# Designing a nanobody against a RelE/ParE family toxin

The target is a bacterial type II toxin-antitoxin system toxin of the RelE/ParE family.

Target sequence: MKPLRFHPSVQRDINEAMDHYASISDSLGEGFWIELQEALANIEGAPGSHHFDQSGLRRFNLDRFPYNVLYVILEDRIRVQVVRHNSRRPSFGVRRSNG

Starting nanobody, numbered sequentially along the chain: QVQLVESGGGLVQPGGSLRLSCAASGFTFSKNFLYWVRQAPGKGPEWLSHMTSSGDTTKYTDSVKGRFTISRDNAKNTLYLQMNSLKPDDTAVYYCVAMLPYRIGETYWGQGTQVTVSS

All structures and outcomes here are computed rather than measured, so every statement about binding is a prediction.

## CDR2, CDR3 and the target's helical face

Trial 1. What happens when the binder takes asparagine in place of Thr52, threonine in place of Met99 and arginine in place of Pro101? In CDR2, Thr52 rests against target Glu30. In CDR3, Met99 grazes target Trp33 and Gln37, while Pro101 lies against Met18 and Trp33 and hydrogen-bonds through its backbone to Gln11.

Result: A predicted gain, and this design becomes the template for further mutations. Asn52 hydrogen-bonds to target Glu30, Thr99 hydrogen-bonds to Trp33, and Arg101 forms salt bridges with Asp26 and Glu30. Binder Tyr102 picks up the backbone bond to Gln11. Better polar pairing probably helps, though no single mutation can be credited.

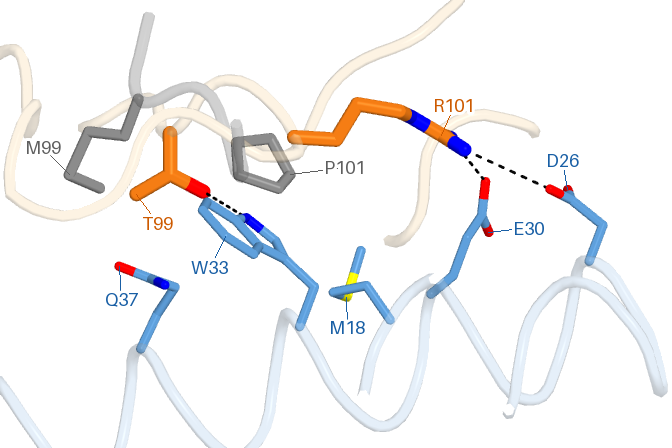
Arginine in place of Pro101 and threonine in place of Met99, with old side chains gray, new ones orange and target Met18, Asp26, Glu30, Trp33 and Gln37 blue. These views use one predicted model apiece and draw its polar contacts as dashes; some don't hold up in repeat predictions, and the text doesn't count them.

Trial 2. What does tryptophan in place of Thr99 do? The threonine sits against target Trp33 and Gln37, hydrogen-bonding to the former.

Result: A large predicted gain, which updates the template. Trp99 packs against both residues and hydrogen-bonds to Gln37. Binder Tyr35 now engages target Glu38, while binder Phe33 and Asn52 lose their contacts with Glu30. The indole likely suits this spot by combining a broad surface with a hydrogen-bond donor.

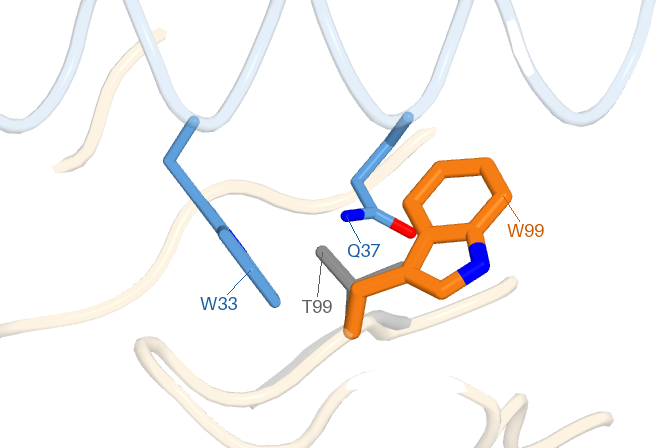
Tryptophan in place of Thr99, beside target Trp33 and Gln37.

Trial 3. How does the binder fare with tyrosine in place of Phe33, histidine in place of Arg103 and arginine in place of Gly105? Phe33, in CDR1, lies against target Trp33, Ile34 and Gln37. In CDR3, Arg103 only brushes target Trp33, and Gly105 skims Phe6.

Result: The calculation strongly disfavors the set, and the template stays. No reliable complex emerges, so the loss cannot be traced to a contact.

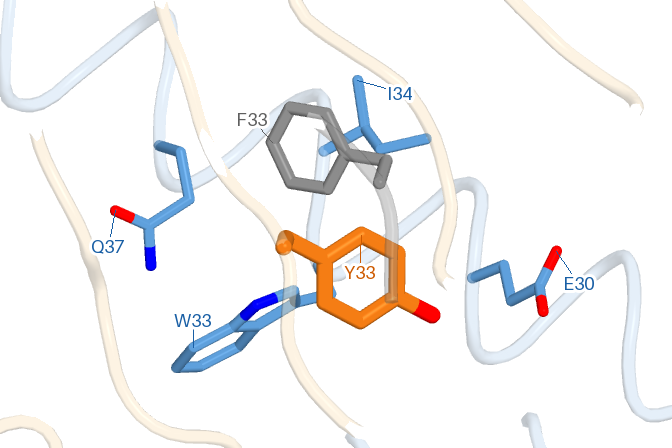
Tyrosine in place of Phe33, near target Glu30, Trp33, Ile34 and Gln37.

Trial 4. What about phenylalanine in place of Trp99, which covers target Trp33 and hydrogen-bonds to Gln37?

Result: A large predicted loss, with no dependable binding geometry; Trp99 is kept. Phenylalanine is smaller and lacks the ring NH, which suggests that aromatic character alone is not enough.

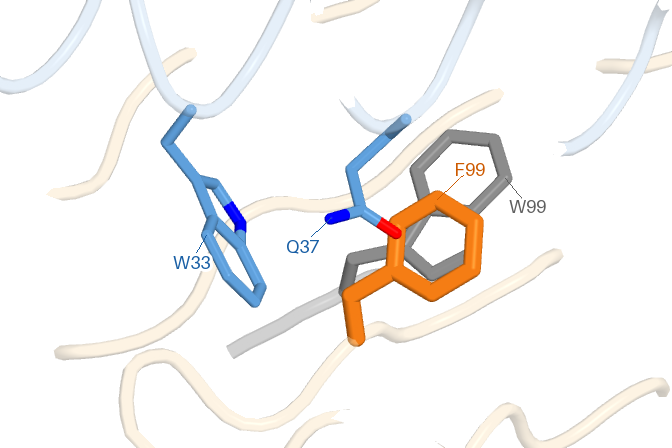
Phenylalanine in place of Trp99, with target Trp33 and Gln37.

Trial 5. What follows from histidine in place of Arg103 by itself? The arginine makes only glancing contact with target Trp33.

Result: This is predicted to be very harmful and is dropped. The binder's placement becomes uncertain. This mutation alone could account for trial 3, though the contacts do not explain why.

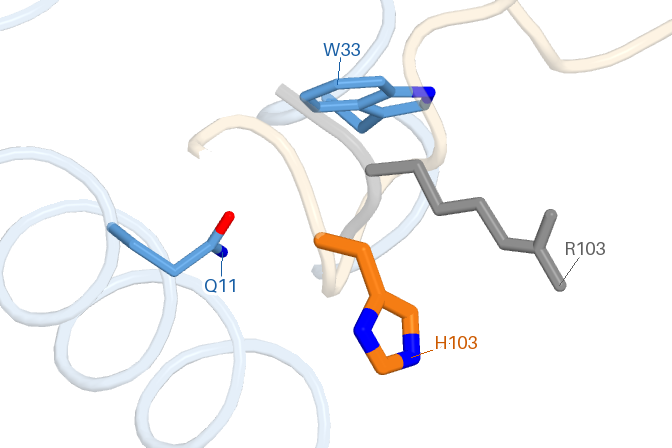
Histidine in place of Arg103, near target Gln11 and Trp33.

Trial 6. How does asparagine in place of Ser53 behave? This CDR2 serine hydrogen-bonds to target Glu30 through both backbone and side chain.

Result: Affinity is expected to fall sharply, so Ser53 remains. No convincing complex forms. Asparagine can also donate hydrogen bonds, but may be too long for such a close approach.

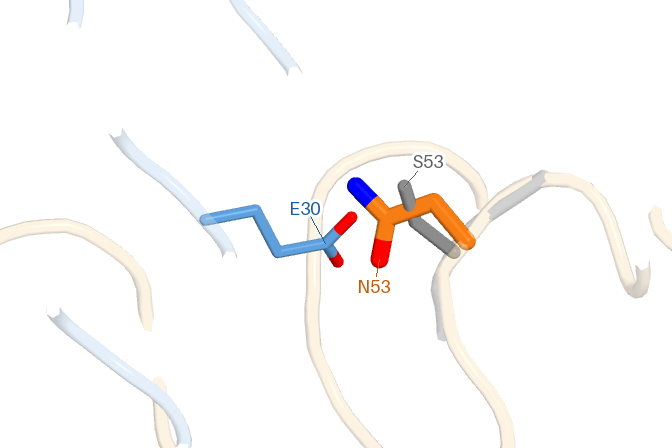
Asparagine in place of Ser53, overlaid on the template's pose beside target Glu30.

Trial 7. What changes with leucine in place of Arg103, at the edge of target Trp33?

Result: The calculation strongly disfavors it, finding no trustworthy pose, and Arg103 stays. Leucine and histidine both give up length and a full positive charge, which might matter near this acidic face or for the loop's shape.

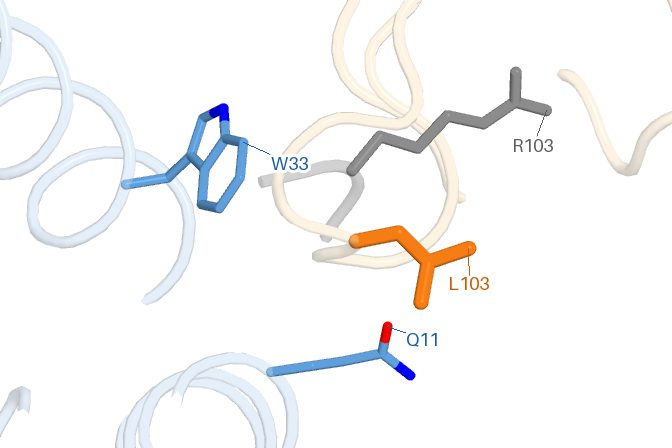
Leucine in place of Arg103, with target Gln11 and Trp33.

Trial 8. What is the effect of phenylalanine in place of Arg101? The arginine pairs with target Asp26 and Glu30 and leans on Trp33.

Result: A large predicted loss leaves the template unchanged. Phe101 packs against target Met18, Gly29, Glu30 and Trp33, but the salt bridges vanish, as does binder Ser53's backbone bond to Glu30. Added packing apparently cannot replace charge pairing.

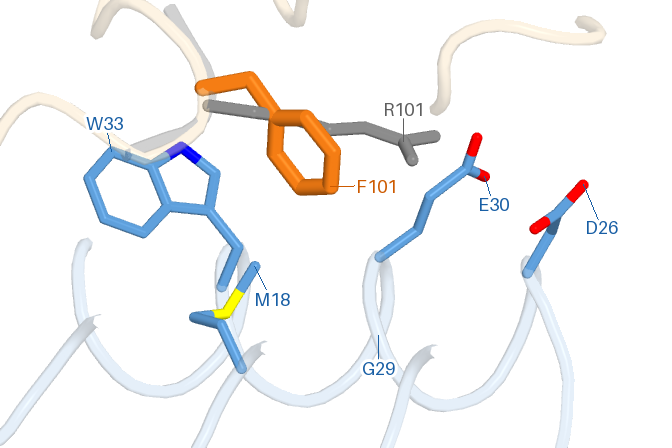
Phenylalanine in place of Arg101, among target Met18, Asp26, Gly29, Glu30 and Trp33.

## The loops around the target's Glu30 and Trp33

Trial 9. Where does tyrosine in place of Asn32 lead? This CDR1 asparagine scarcely reaches target Glu30.

Result: It is expected to reduce affinity greatly and is set aside. The binder has no well-defined position. The ring might crowd the loops, but the contacts offer no explanation.

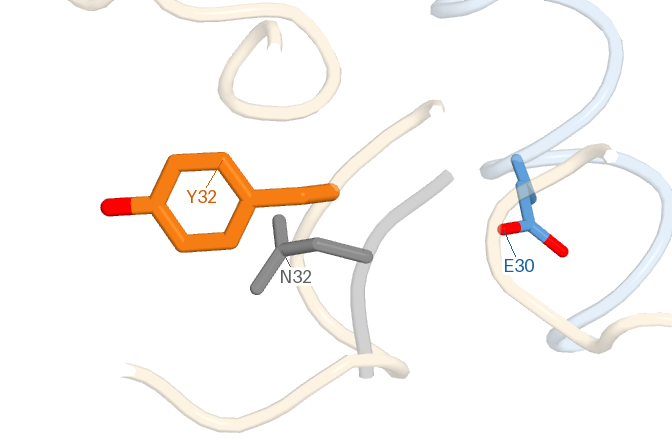
Tyrosine in place of Asn32, overlaid on the template's pose near target Glu30.

Trial 10. And phenylalanine in place of Leu100, a CDR3 residue in marginal contact with target Trp33?

Result: Leu100 is retained, as the mutation is predicted to be very harmful and yields no reliable pose. With so little target contact, the leucine may serve mainly to support the loop.

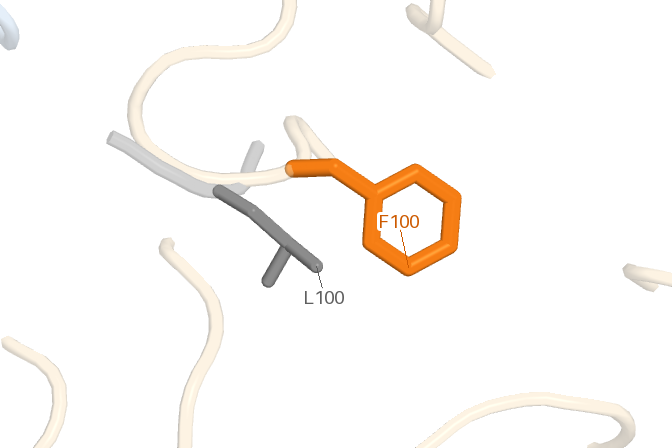
Phenylalanine in place of Leu100, with no target residue close enough to draw.

Trial 11. What comes of glutamine in place of Lys31, glutamate in place of Arg101 and valine in place of Gly105? Lys31, in CDR1, grazes target Glu30, Arg101 bridges Asp26 and Glu30, and Gly105 skims Phe6.

Result: A large predicted loss without a credible complex, so none is adopted. Glu101 would bring negative charge toward the target's carboxylates, a plausible cause that this trial does not isolate.

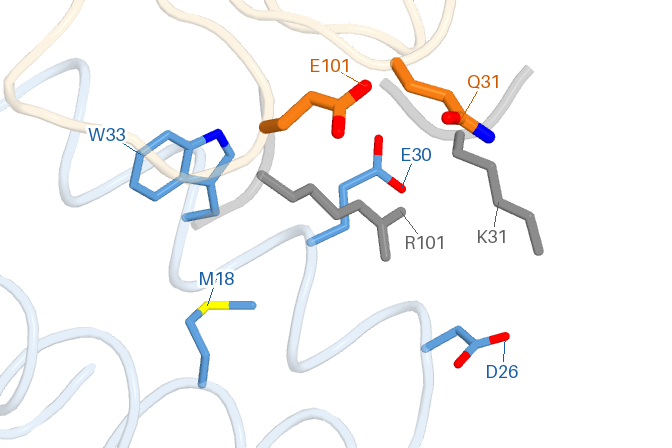
Glutamate in place of Arg101 and glutamine in place of Lys31, with target Met18, Asp26, Glu30 and Trp33.

Trial 12. How does the binder respond to tryptophan in place of Phe33, valine in place of Ser53 and aspartate in place of Arg103? Phe33 contacts target Trp33, Ile34 and Gln37, Ser53 bonds to Glu30, and Arg103 brushes Trp33.

Result: The combination is heavily disfavored by the calculation and discarded. Its pose is unresolved, and the added bulk, lost hydroxyl or reversed charge could each contribute.

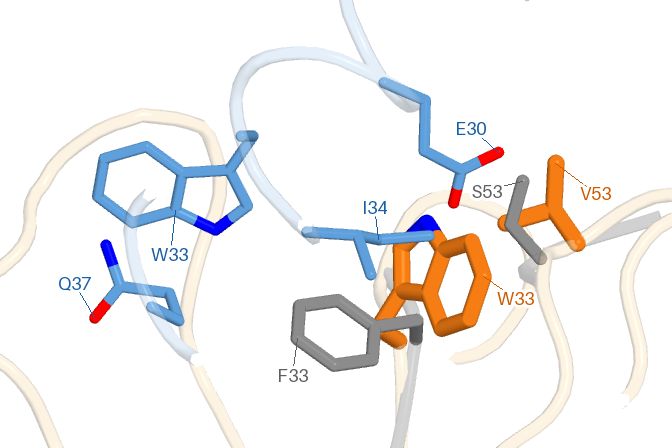
Tryptophan in place of Phe33 and valine in place of Ser53, overlaid on the template's pose with target Glu30, Trp33, Ile34 and Gln37.

Trial 13. What does isoleucine in place of Arg101 do at the site facing target Asp26, Glu30 and Trp33?

Result: Affinity is expected to drop steeply, and the template keeps Arg101. Ile101 settles against target Met18 and Trp33 without salt bridges, and binder Tyr102 stops packing on Asp19. As with phenylalanine, the missing positive charge is the likely cost.

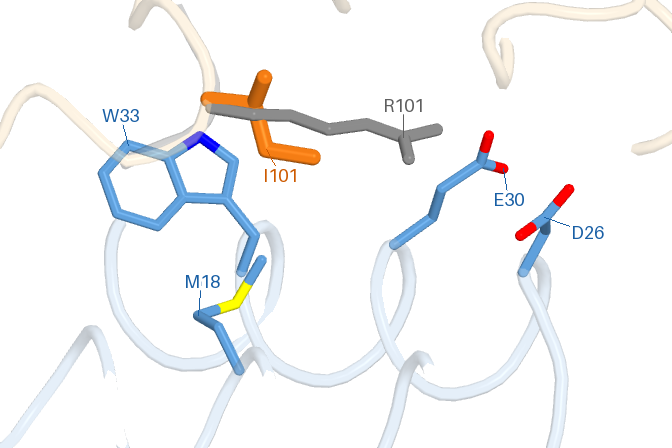
Isoleucine in place of Arg101, with target Met18, Asp26, Glu30 and Trp33.

## The target's Phe6 patch and acidic edges

Trial 14. What happens with histidine in place of Tyr35, tyrosine in place of Ser53 and valine in place of Ile104? Tyr35 hydrogen-bonds to target Glu38, and Ser53 to Glu30. Ile104, in CDR3, nestles among target Phe6, Gln11, Ile14, Trp33 and Leu40.

Result: Together they are predicted to be very harmful, and the template stands. No dependable pose appears. Shorter side chains at 35 and 104 could leave gaps, and Tyr53 could crowd target Glu30, but these effects cannot be separated.

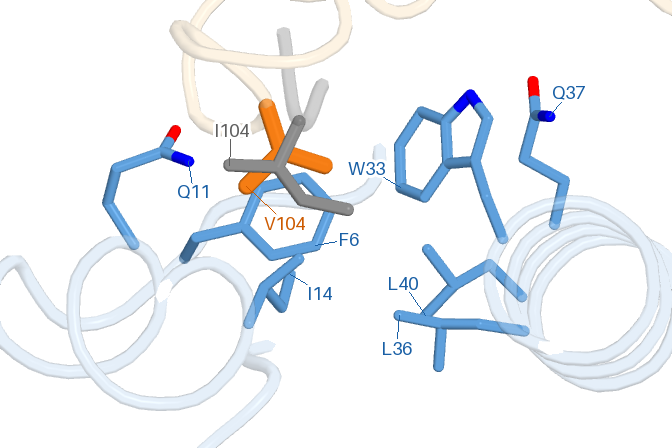
Valine in place of Ile104, among target Phe6, Gln11, Ile14, Trp33 and Leu40.

Trial 15. What about arginine in place of Lys31, which only just reaches target Glu30?

Result: The mutation is expected to enhance affinity and joins the template. Arg31 forms a salt bridge with target Asp26. Since both side chains are positive, the benefit probably comes from arginine's longer reach and broader charged tip.

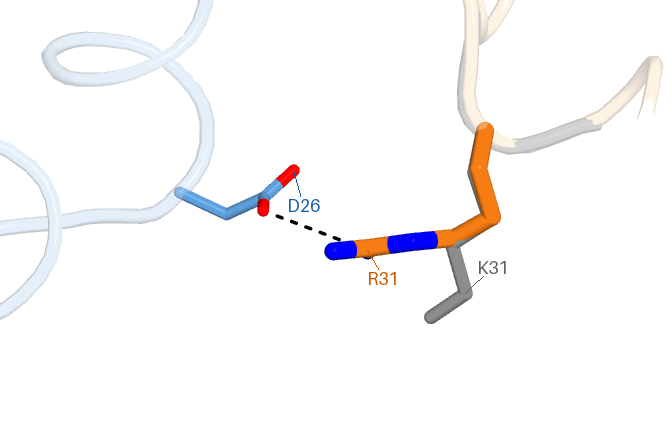
Arginine in place of Lys31, beside target Asp26.

Trial 16. How does leucine in place of Gly105 fare? The glycine lies at the fringe of target Phe6, on a strand.

Result: A large predicted loss, so Gly105 stays. Leu105 packs against target Phe6, Pro8 and Gln11, but the binder shifts. Arg31 loses its salt bridge to target Asp26, Phe33 its contact with Ile34, and Tyr35 its hydrogen bond to Glu38. Making room for the side chain seems to disturb distant contacts.

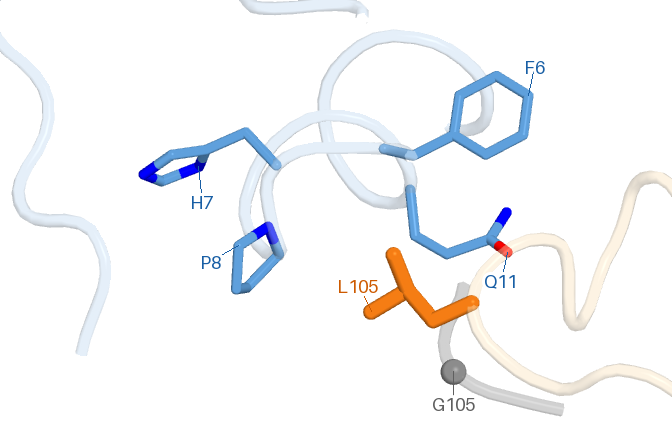
Leucine in place of Gly105, with the old binder overlaid on the new pose near target Phe6, His7, Pro8 and Gln11.

Trial 17. What does isoleucine in place of Gly105 bring to that light contact with target Phe6?

Result: The calculation strongly disfavors it, and it is not kept. No reliable complex is found. As with leucine, the loop may need glycine's small size or backbone freedom.

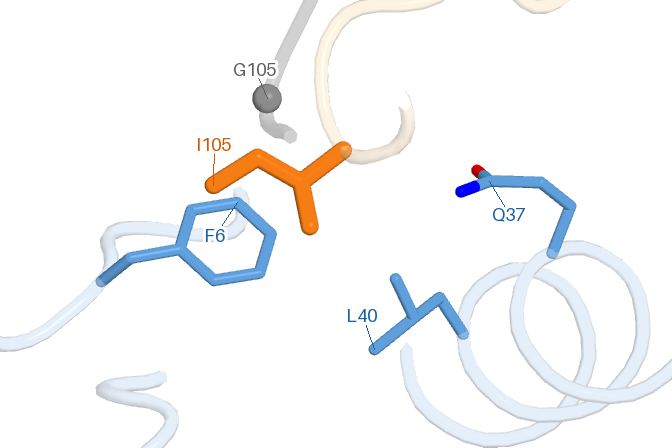
Isoleucine in place of Gly105, overlaid on the template's pose near target Phe6, Gln37 and Leu40.

## The whole interface

The best design is the template from trial 15, with Arg31, Asn52, Trp99 and Arg101. It shows a large predicted gain over the start and has a confidently modelled interface.

Final sequence: QVQLVESGGGLVQPGGSLRLSCAASGFTFSRNFLYWVRQAPGKGPEWLSHMNSSGDTTKYTDSVKGRFTISRDNAKNTLYLQMNSLKPDDTAVYYCVAWLRYRIGETYWGQGTQVTVSS

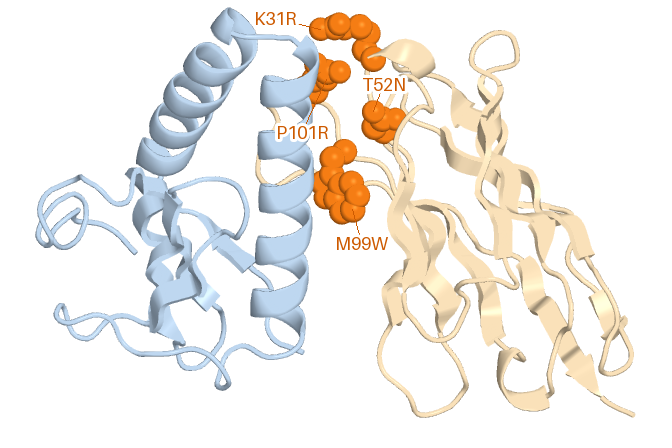
The final complex, with the target pale blue, the binder pale orange and side chains that differ from the start as orange spheres.

The predictions favor arginine at binder positions 31 and 101, facing the target's acidic Asp26 and Glu30 patch, with a small hydrogen-bonding serine at 53. At 99 they favor tryptophan, which both covers target Trp33 and bonds to Gln37.

Binder Phe33 and Ile104 supply hydrophobic packing around target Trp33, and Tyr35 bonds to Glu38, though these were only mutated in combinations. Other contacts are untested: binder Tyr102 lies along target Gln11, Asn15, Met18 and Asp19, His50 and Lys59 pair with Glu38, and framework Trp47 rests on Ala41.

The predictions argue against hydrophobic residues at binder position 101, phenylalanine at 99, and added bulk at 32, 53, 100 or 105. They also favor keeping Arg103: a residue that hardly touches the target is not necessarily free to change.